# Modelled nanobody variants against a bacterial protein-tyrosine-phosphatase

Target, bacterial protein-tyrosine-phosphatase: MTEKKHRILFVCMGNICRSPTAEGLLIEKVNAENTSLKYEIDSCGTHDYHLGHPPDARSQEAAAQRGIDLSDLRSRKIRSSDFEYFDLILVMDNLNRENLMHLCPDDHKYKIKLMLDYLPGHSLDEVPDPYYGGDRGFEEVLDILEEAIEALYEDLC

Starting nanobody, the first reference: QVQLVESGGGSVQAGGSLRLSCAASGSDDIIFSMGWYRQAPGKQRELVAAIDIVRAPYYADFVKGRFTISRDNAKNTVYLQMNSLKPEDTAVYYCKAEVVYKDSDYDLEDYWGQGTQVTVSS

This is the structural model for those sequences.
Amino acid sequence: MTEKKHRILFVCMGNICRSPTAEGLLIEKVNAENTSLKYEIDSCGTHDYHLGHPPDARSQEAAAQRGIDLSDLRSRKIRSSDFEYFDLILVMDNLNRENLMHLCPDDHKYKIKLMLDYLPGHSLDEVPDPYYGGDRGFEEVLDILEEAIEALYEDLC
Amino acid sequence: QVQLVESGGGSVQAGGSLRLSCAASGSDDIIFSMGWYRQAPGKQRELVAAIDIVRAPYYADFVKGRFTISRDNAKNTVYLQMNSLKPEDTAVYYCKAEVVYKDSDYDLEDYWGQGTQVTVSS
Repeated sequence: MTEKKHRILFVCMGNICRSPTAEGLLIEKVNAENTSLKYEIDSCGTHDYHLGHPPDARSQEAAAQRGIDLSDLRSRKIRSSDFEYFDLILVMDNLNRENLMHLCPDDHKYKIKLMLDYLPGHSLDEVPDPYYGGDRGFEEVLDILEEAIEALYEDLC
Repeated sequence: QVQLVESGGGSVQAGGSLRLSCAASGSDDIIFSMGWYRQAPGKQRELVAAIDIVRAPYYADFVKGRFTISRDNAKNTVYLQMNSLKPEDTAVYYCKAEVVYKDSDYDLEDYWGQGTQVTVSS
């Protein structure tokens, strides 16, 4: 058999705001396109500070207003096995990337890319961390991730 | 084996300041993160603050604004500056380090210090 799944891992610091939102958005996209069997989609954090917690309530609210249900997702820390298992590891910012470069074996480092590499003309290079910001920060994250996930999906097809 | 040596604990009146230090030794491997946990009598150990190898800090909600964590990667030492101390900050403070062992398939191992007492009197 020649069918290959796209194994995609989204990563941010705590796995409660940006990376679960990206996971939920891609899950919804593949379900809407009836292509879910071609994908394995997950998210995790570089750190375990929020281990086992659901996404931040503000992220869940912003996603829910757009029909995306994140409530079943739970924070986990990246594992050494993730670098071998996933084909593409998408980090939200350069701090995430630098942290993963310390955890990732050399022969898998090529899998690590910035989420916004899929939006090369965008004014931002990184998905901003909304955690310490006001309510507008969570809507901005949703806006940019929706655009980036659409571009990612088109590239994978 | 990594050894963690804490210092800087002691007694202080409410509103005072203390500076904790924790030095890691005994390994040439990468120390991915270092941090402070605390445990008061009858309570579970809880995260206070942590800082990773890229010097990005994290603070528990109860200490944000009063404490500052910093790290000297050359010395493998983490510092916790504690200002505006309250009696409820009284606890044993434990240093934690996460170490990456490249030769062991990038396994992460946790190490803990023996703890240093912080006592804040009214």

Every structure and every binding outcome below was computed, and nothing was measured in a laboratory. Residues are numbered sequentially along each chain.

## 1. Mutant F32W + I53V

This mutant changed F32 in CDR1 and I53 in CDR2, and was predicted to bind far worse than the reference. In the reference, F32 packed against target residues H47, N99 and L103, while I53 packed against target H102. The mutant gave no reliable placement on the target, so its new contacts are unknown. Tryptophan is bulkier than phenylalanine and may not have fitted, but the smaller V53 could also have contributed. The reference was unchanged.

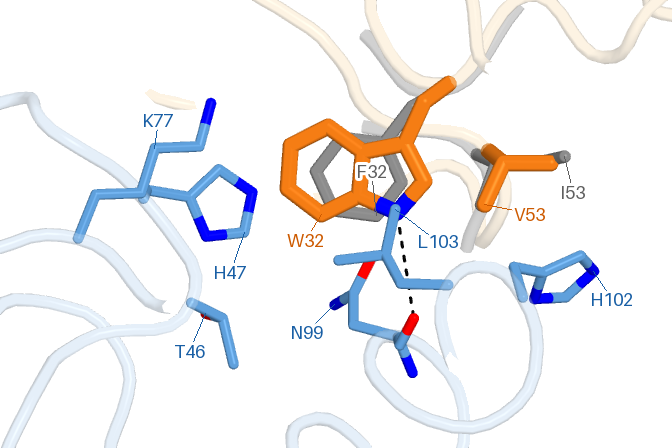
F32W and I53V, with old side chains in gray, new ones in orange and target residues, including H47, N99, H102 and L103, in blue. Throughout, dashed lines are the polar contacts of just the one model drawn; a bond that most other predictions lack is treated as absent in the text.

## 2. Mutant D52E + Y106F

The replacements were D52E in CDR2 and Y106F in CDR3. The mutant underperformed the reference by a wide margin in silico. D52 had hydrogen-bonded to target H47 and N99, and Y106 had packed on target L103, C104 and P105. Neither set of contacts could be traced in the mutant, whose docking was uncertain. Glutamate keeps the negative charge but is longer, which may have disturbed the pairing; the effect of losing the tyrosine hydroxyl cannot be separated from it. The reference stood.

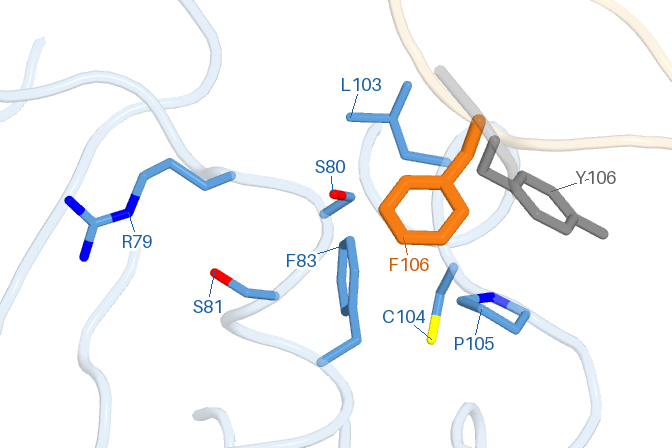
Y106F beside target residues L103, C104 and P105.

## 3. Mutant A56L + D105H

Here A56 in CDR2 became leucine and D105 in CDR3 became histidine. The mutant was expected to be a weaker binder than the reference, though the drop was not among the large ones. A56 had made only marginal contact with target L95, whereas L56 packed against it. Position 105 stayed at the fringe of target S80, and the binder's D107 gained a hydrogen bond to that serine. These contacts do not explain the decline: the mutant gained interactions and still lost ground. The reference was kept.

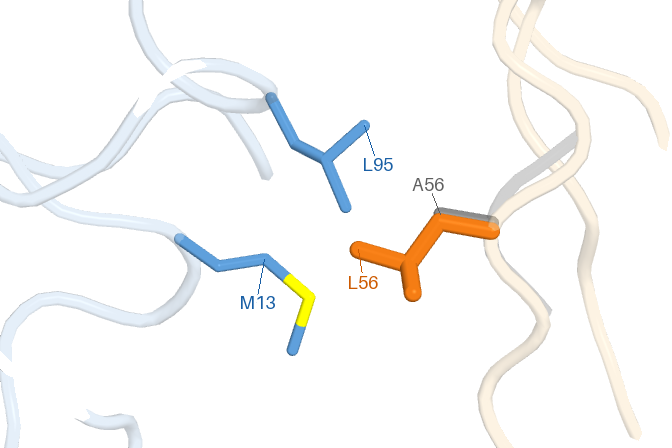
A56L beside target residues M13 and L95.

## 4. Mutant E98D + Y106E

Both replacements were in CDR3, and the mutant was predicted to bind far worse than the reference. The binder's E98 had formed a salt bridge with target K77, despite lying near the like-charged target D48. Y106 had packed on target L103, C104 and P105. No dependable pose emerged for the mutant. Replacing an aromatic ring with a charged side chain beside L103 and P105 probably hurt, although the shorter D98 may have added to the loss. The reference did not change.

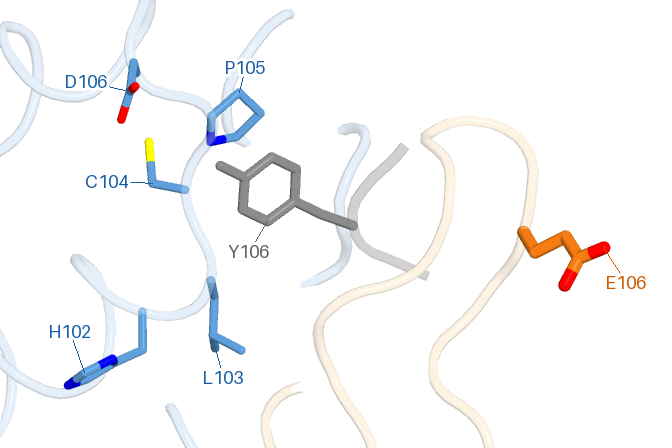
Y106E laid onto the earlier design's pose, near target residues L103, C104 and P105.

## 5. Mutant F32Y + Y58F

This mutant replaced F32 in CDR1 and Y58 in CDR2, and it outperformed the reference in silico. Y32 kept the packing on target H47, N99 and L103, and its side chain added a hydrogen bond to the backbone of target T46. F58 kept the packing on target Y49 and H50 but gave up the hydrogen bond to H50. The gained polar contact at position 32 may have outweighed the one lost at 58, though the pair was tested only together. Both replacements were carried into the new reference.

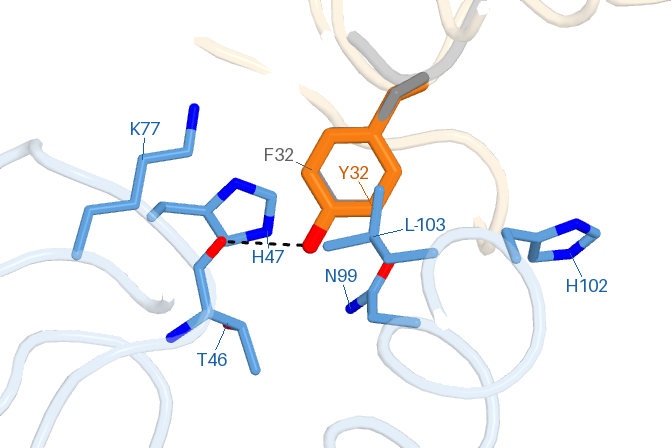
F32Y near target residues T46, H47, N99 and L103.

## 6. Mutant D52L + D107G

With D52L in CDR2 and D107G in CDR3, the mutant was expected to be a much weaker binder than the reference. D52 had hydrogen-bonded to target H47 and N99; L52 packed on target T46 and N99 instead. Position 107 remained marginal near target S80. Elsewhere, the backbone of V54 gained a hydrogen bond to N99, but Y32 lost its packing on H47 and Y106 its packing on L103. A greasy side chain cannot replace aspartate's polar contacts, which is a likely part of the loss. The reference was retained.

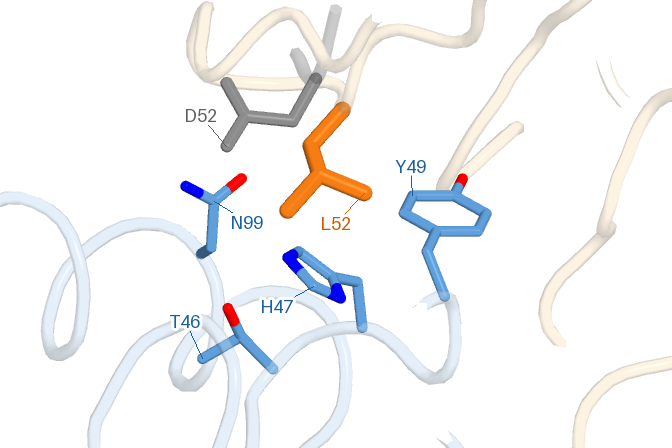
D52L near target residues T46, H47, Y49 and N99.

## 7. Mutant Y32S + V54H

The replacements fell in CDR1 (Y32S) and CDR2 (V54H), and the mutant was predicted to bind far worse than the reference. Y32 had combined packing on target H47, N99 and L103 with its hydrogen bond to the T46 backbone, while V54 had packed on target L95 and E98. The model did not settle on a trustworthy pose for the mutant. Serine is too small to supply a tyrosine's packing surface, a plausible cause, but V54H could share the blame. The reference remained in place.

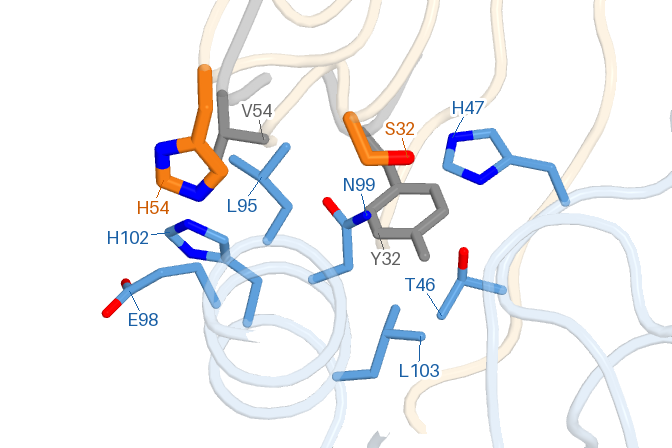
V54H and Y32S near target residues H47, L95, E98, N99 and L103.

## 8. Mutant I30D + D105N

I30 in CDR1 became aspartate and D105 in CDR3 became asparagine. This mutant was predicted to bind better than the reference. I30 had only grazed target H102, whereas D30 formed a hydrogen bond to it. Position 105 stayed at the edge of target S80 before and after. An acidic, polar side chain probably suits the histidine better than isoleucine does, although a contribution from D105N cannot be excluded. Both replacements entered the new reference.

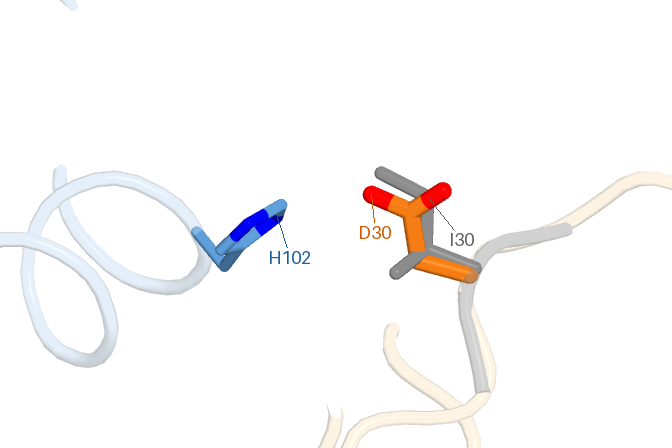
I30D beside target residue H102.

## 9. Mutant Y32F + F58Y

These replacements restored the starting residues at positions 32 and 58, and the mutant underperformed the reference in silico. F32 kept the packing on target H47, N99 and L103 but lost the hydrogen bond to the T46 backbone. Y58 regained a hydrogen bond to target H50 and touched M13, but no longer packed on Y131; V54 also lost its packing on L95. The missing hydroxyl at position 32 may explain the decline, which agrees with the earlier gain from the opposite pair. The reference was unchanged.

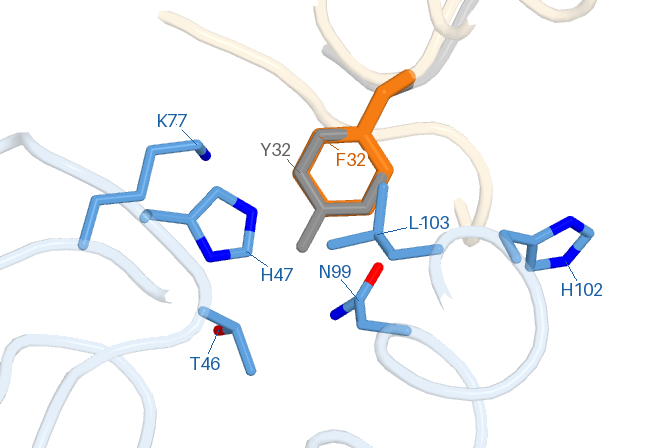
Y32F near target residues T46, H47, N99 and L103.

## 10. Mutant Y32R + V100I

In this mutant Y32 in CDR1 became arginine and V100 in CDR3 became isoleucine. It was expected to be a far weaker binder than the reference. Y32 had packed on target H47, N99 and L103 and bonded to the T46 backbone; V100 had only skimmed target H102 and L103. The mutant's pose was too uncertain to read. Arginine brings a positive charge and no aromatic ring, a probable mismatch with Y32's surroundings, though V100I was not tested separately. The reference was kept.

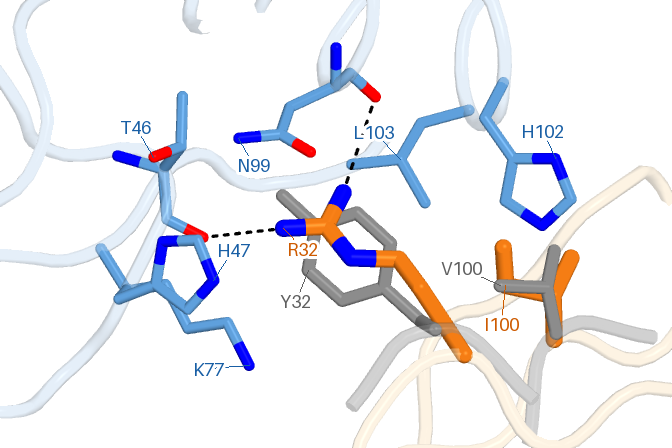
Y32R and V100I near target residues T46, H47, N99, H102 and L103.

## 11. Mutant D52S + F58S

Both replacements lay in CDR2, and the mutant was predicted to bind far worse than the reference. D52 had hydrogen-bonded to target H47 and N99, and F58 had packed on target Y49, H50 and Y131. No convincing pose was found for the mutant. Serine offers neither aspartate's charge nor phenylalanine's bulk, so either change could have been costly. The reference stood.

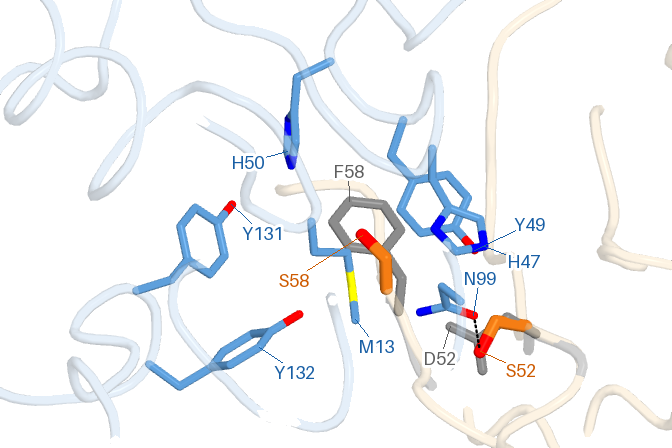
F58S and D52S near target residues H47, Y49, H50, N99 and Y131.

## 12. Mutant Y32S + I51Y

Y32S in CDR1 was paired with I51Y in CDR2, and the mutant underperformed the reference by a wide margin in silico. Y32 had made the packing and backbone contacts already described, while I51 had only brushed target Y49. The mutant's placement was again unreliable. The loss of the tyrosine ring at position 32 is a likely factor, but the much larger side chain at 51 may also have disrupted the fit. The reference did not change.

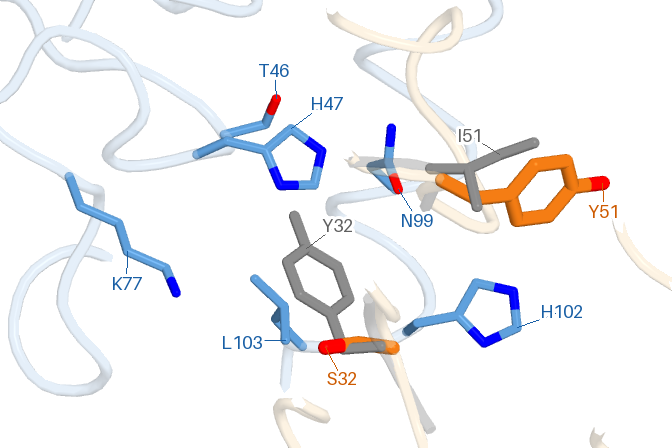
Y32S and I51Y laid onto the earlier design's pose, near target residues T46, H47, N99 and L103.

## 13. Mutant I53Y + F58V

This mutant carried two CDR2 replacements and was expected to be a much weaker binder than the reference. I53 had packed on target H102, but Y53 held no stable contact. F58 had packed on target Y49, H50 and Y131, and V58 kept only Y49. The binder's R55 gained packing on M13 and L95 and a hydrogen bond to N99, while D52 lost its packing on H47. Valine's smaller surface probably left the region around position 58 underfilled. The reference was retained.

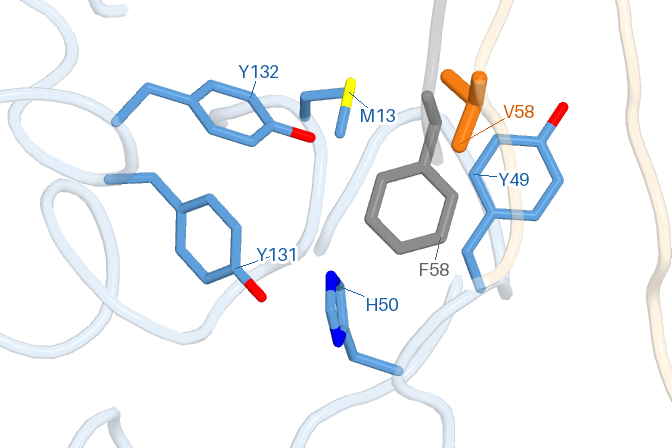
F58V near target residues M13, Y49, H50 and Y131.

## 14. Mutant Y32H + I51V

With Y32H in CDR1 and I51V in CDR2, the mutant was predicted to bind far worse than the reference. H32 still packed on target N99 and L103, and it gained packing and a hydrogen bond with H102. It lost the T46 backbone bond and the packing on H47. Position 51 stayed marginal near Y49, and D52 gained packing on N99. The lost contacts may have mattered more than the new ones, but the contacts alone do not account for so large a drop. The reference remained in place.

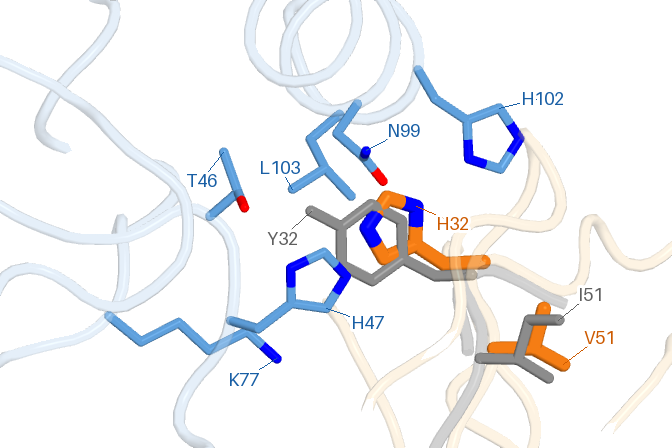
Y32H and I51V near target residues T46, H47, N99, H102 and L103.

## 15. Mutant D30T + S33Q

Both replacements were in CDR1, and the mutant underperformed the reference by a wide margin in silico. D30 had hydrogen-bonded to target H102, and T30 made no lasting contact. S33 had sat at the margin of target H47 and Y49, whereas Q33 packed on Y49 and hydrogen-bonded to it. Threonine lacks aspartate's charge, which may explain the lost contact with H102; the gain at position 33 did not make up the difference. The reference was unchanged.

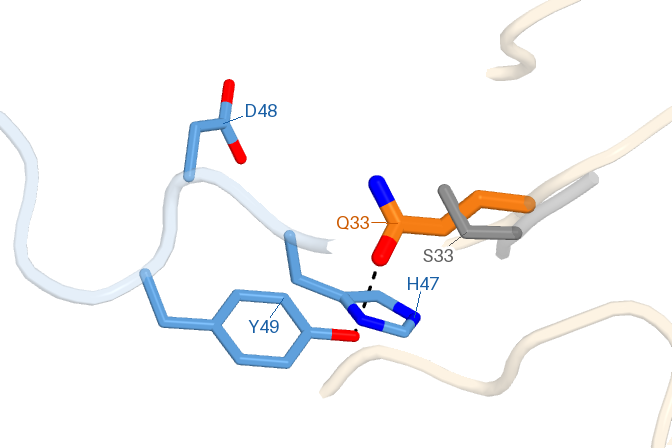
S33Q near target residues H47, D48 and Y49.

## 16. Mutant D30S + I53G

D30S in CDR1 and I53G in CDR2 made a mutant expected to be a far weaker binder than the reference. D30 had hydrogen-bonded to target H102 and I53 had packed on the same residue; neither S30 nor G53 held a stable contact. The binder also adopted a different pose. Losing both side chains that met H102 may have loosened this edge of the interface. The reference was kept.

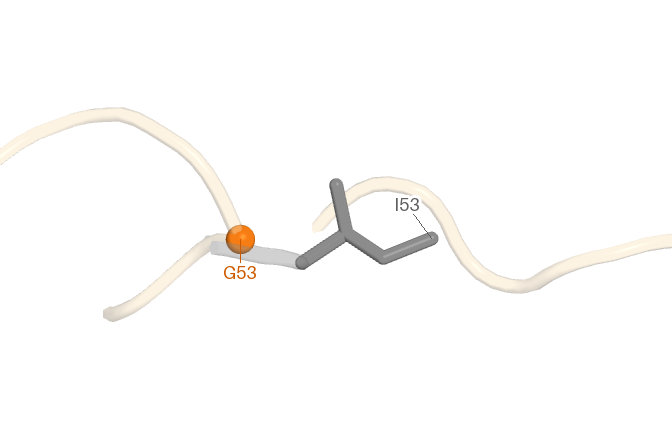
I53G with the old binder laid onto the new pose, where no target residue is close enough to be drawn.

## Final design

The best design overall was the mutant from trial 8, which carried F32Y, Y58F, I30D and D105N. It was predicted to bind far better than the starting nanobody.

Final nanobody: QVQLVESGGGSVQAGGSLRLSCAASGSDDDIYSMGWYRQAPGKQRELVAAIDIVRAPFYADFVKGRFTISRDNAKNTVYLQMNSLKPEDTAVYYCKAEVVYKDSNYDLEDYWGQGTQVTVSS

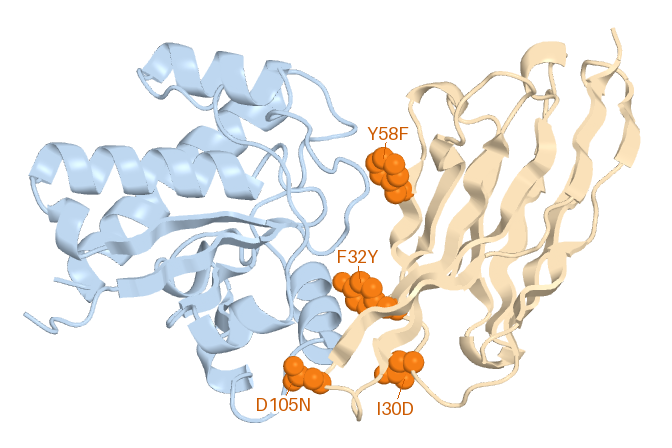
The whole final complex, with the target in pale blue, the binder in pale orange and the side chains that differ from the start as orange spheres.

## What this target wants from a binder

Every mutant carried two replacements, so these lessons describe what the predictions favor, not proven single effects.

In CDR1, they favor tyrosine at position 32, where a ring packs on target H47, N99 and L103 and a polar group reaches the T46 backbone. Phenylalanine, tryptophan, serine, arginine and histidine all appeared in weaker-ranked mutants. Aspartate at position 30 suits target H102; threonine and serine lost that contact.

In CDR2, the predictions favor aspartate at position 52, facing H47 and N99, since glutamate, leucine and serine all came with large losses. Isoleucine at 53 and phenylalanine at 58 supply packing on H102 and on Y49, H50 and Y131, respectively. Small replacements at 58 are best avoided.

In CDR3, an aromatic residue at 106 meets L103, C104 and P105, with tyrosine preferred over phenylalanine or glutamate in the pairs tried. E98 pairs with K77, and shortening it is a risk. Extra contacts alone are a poor guide: several mutants gained them and still ranked lower.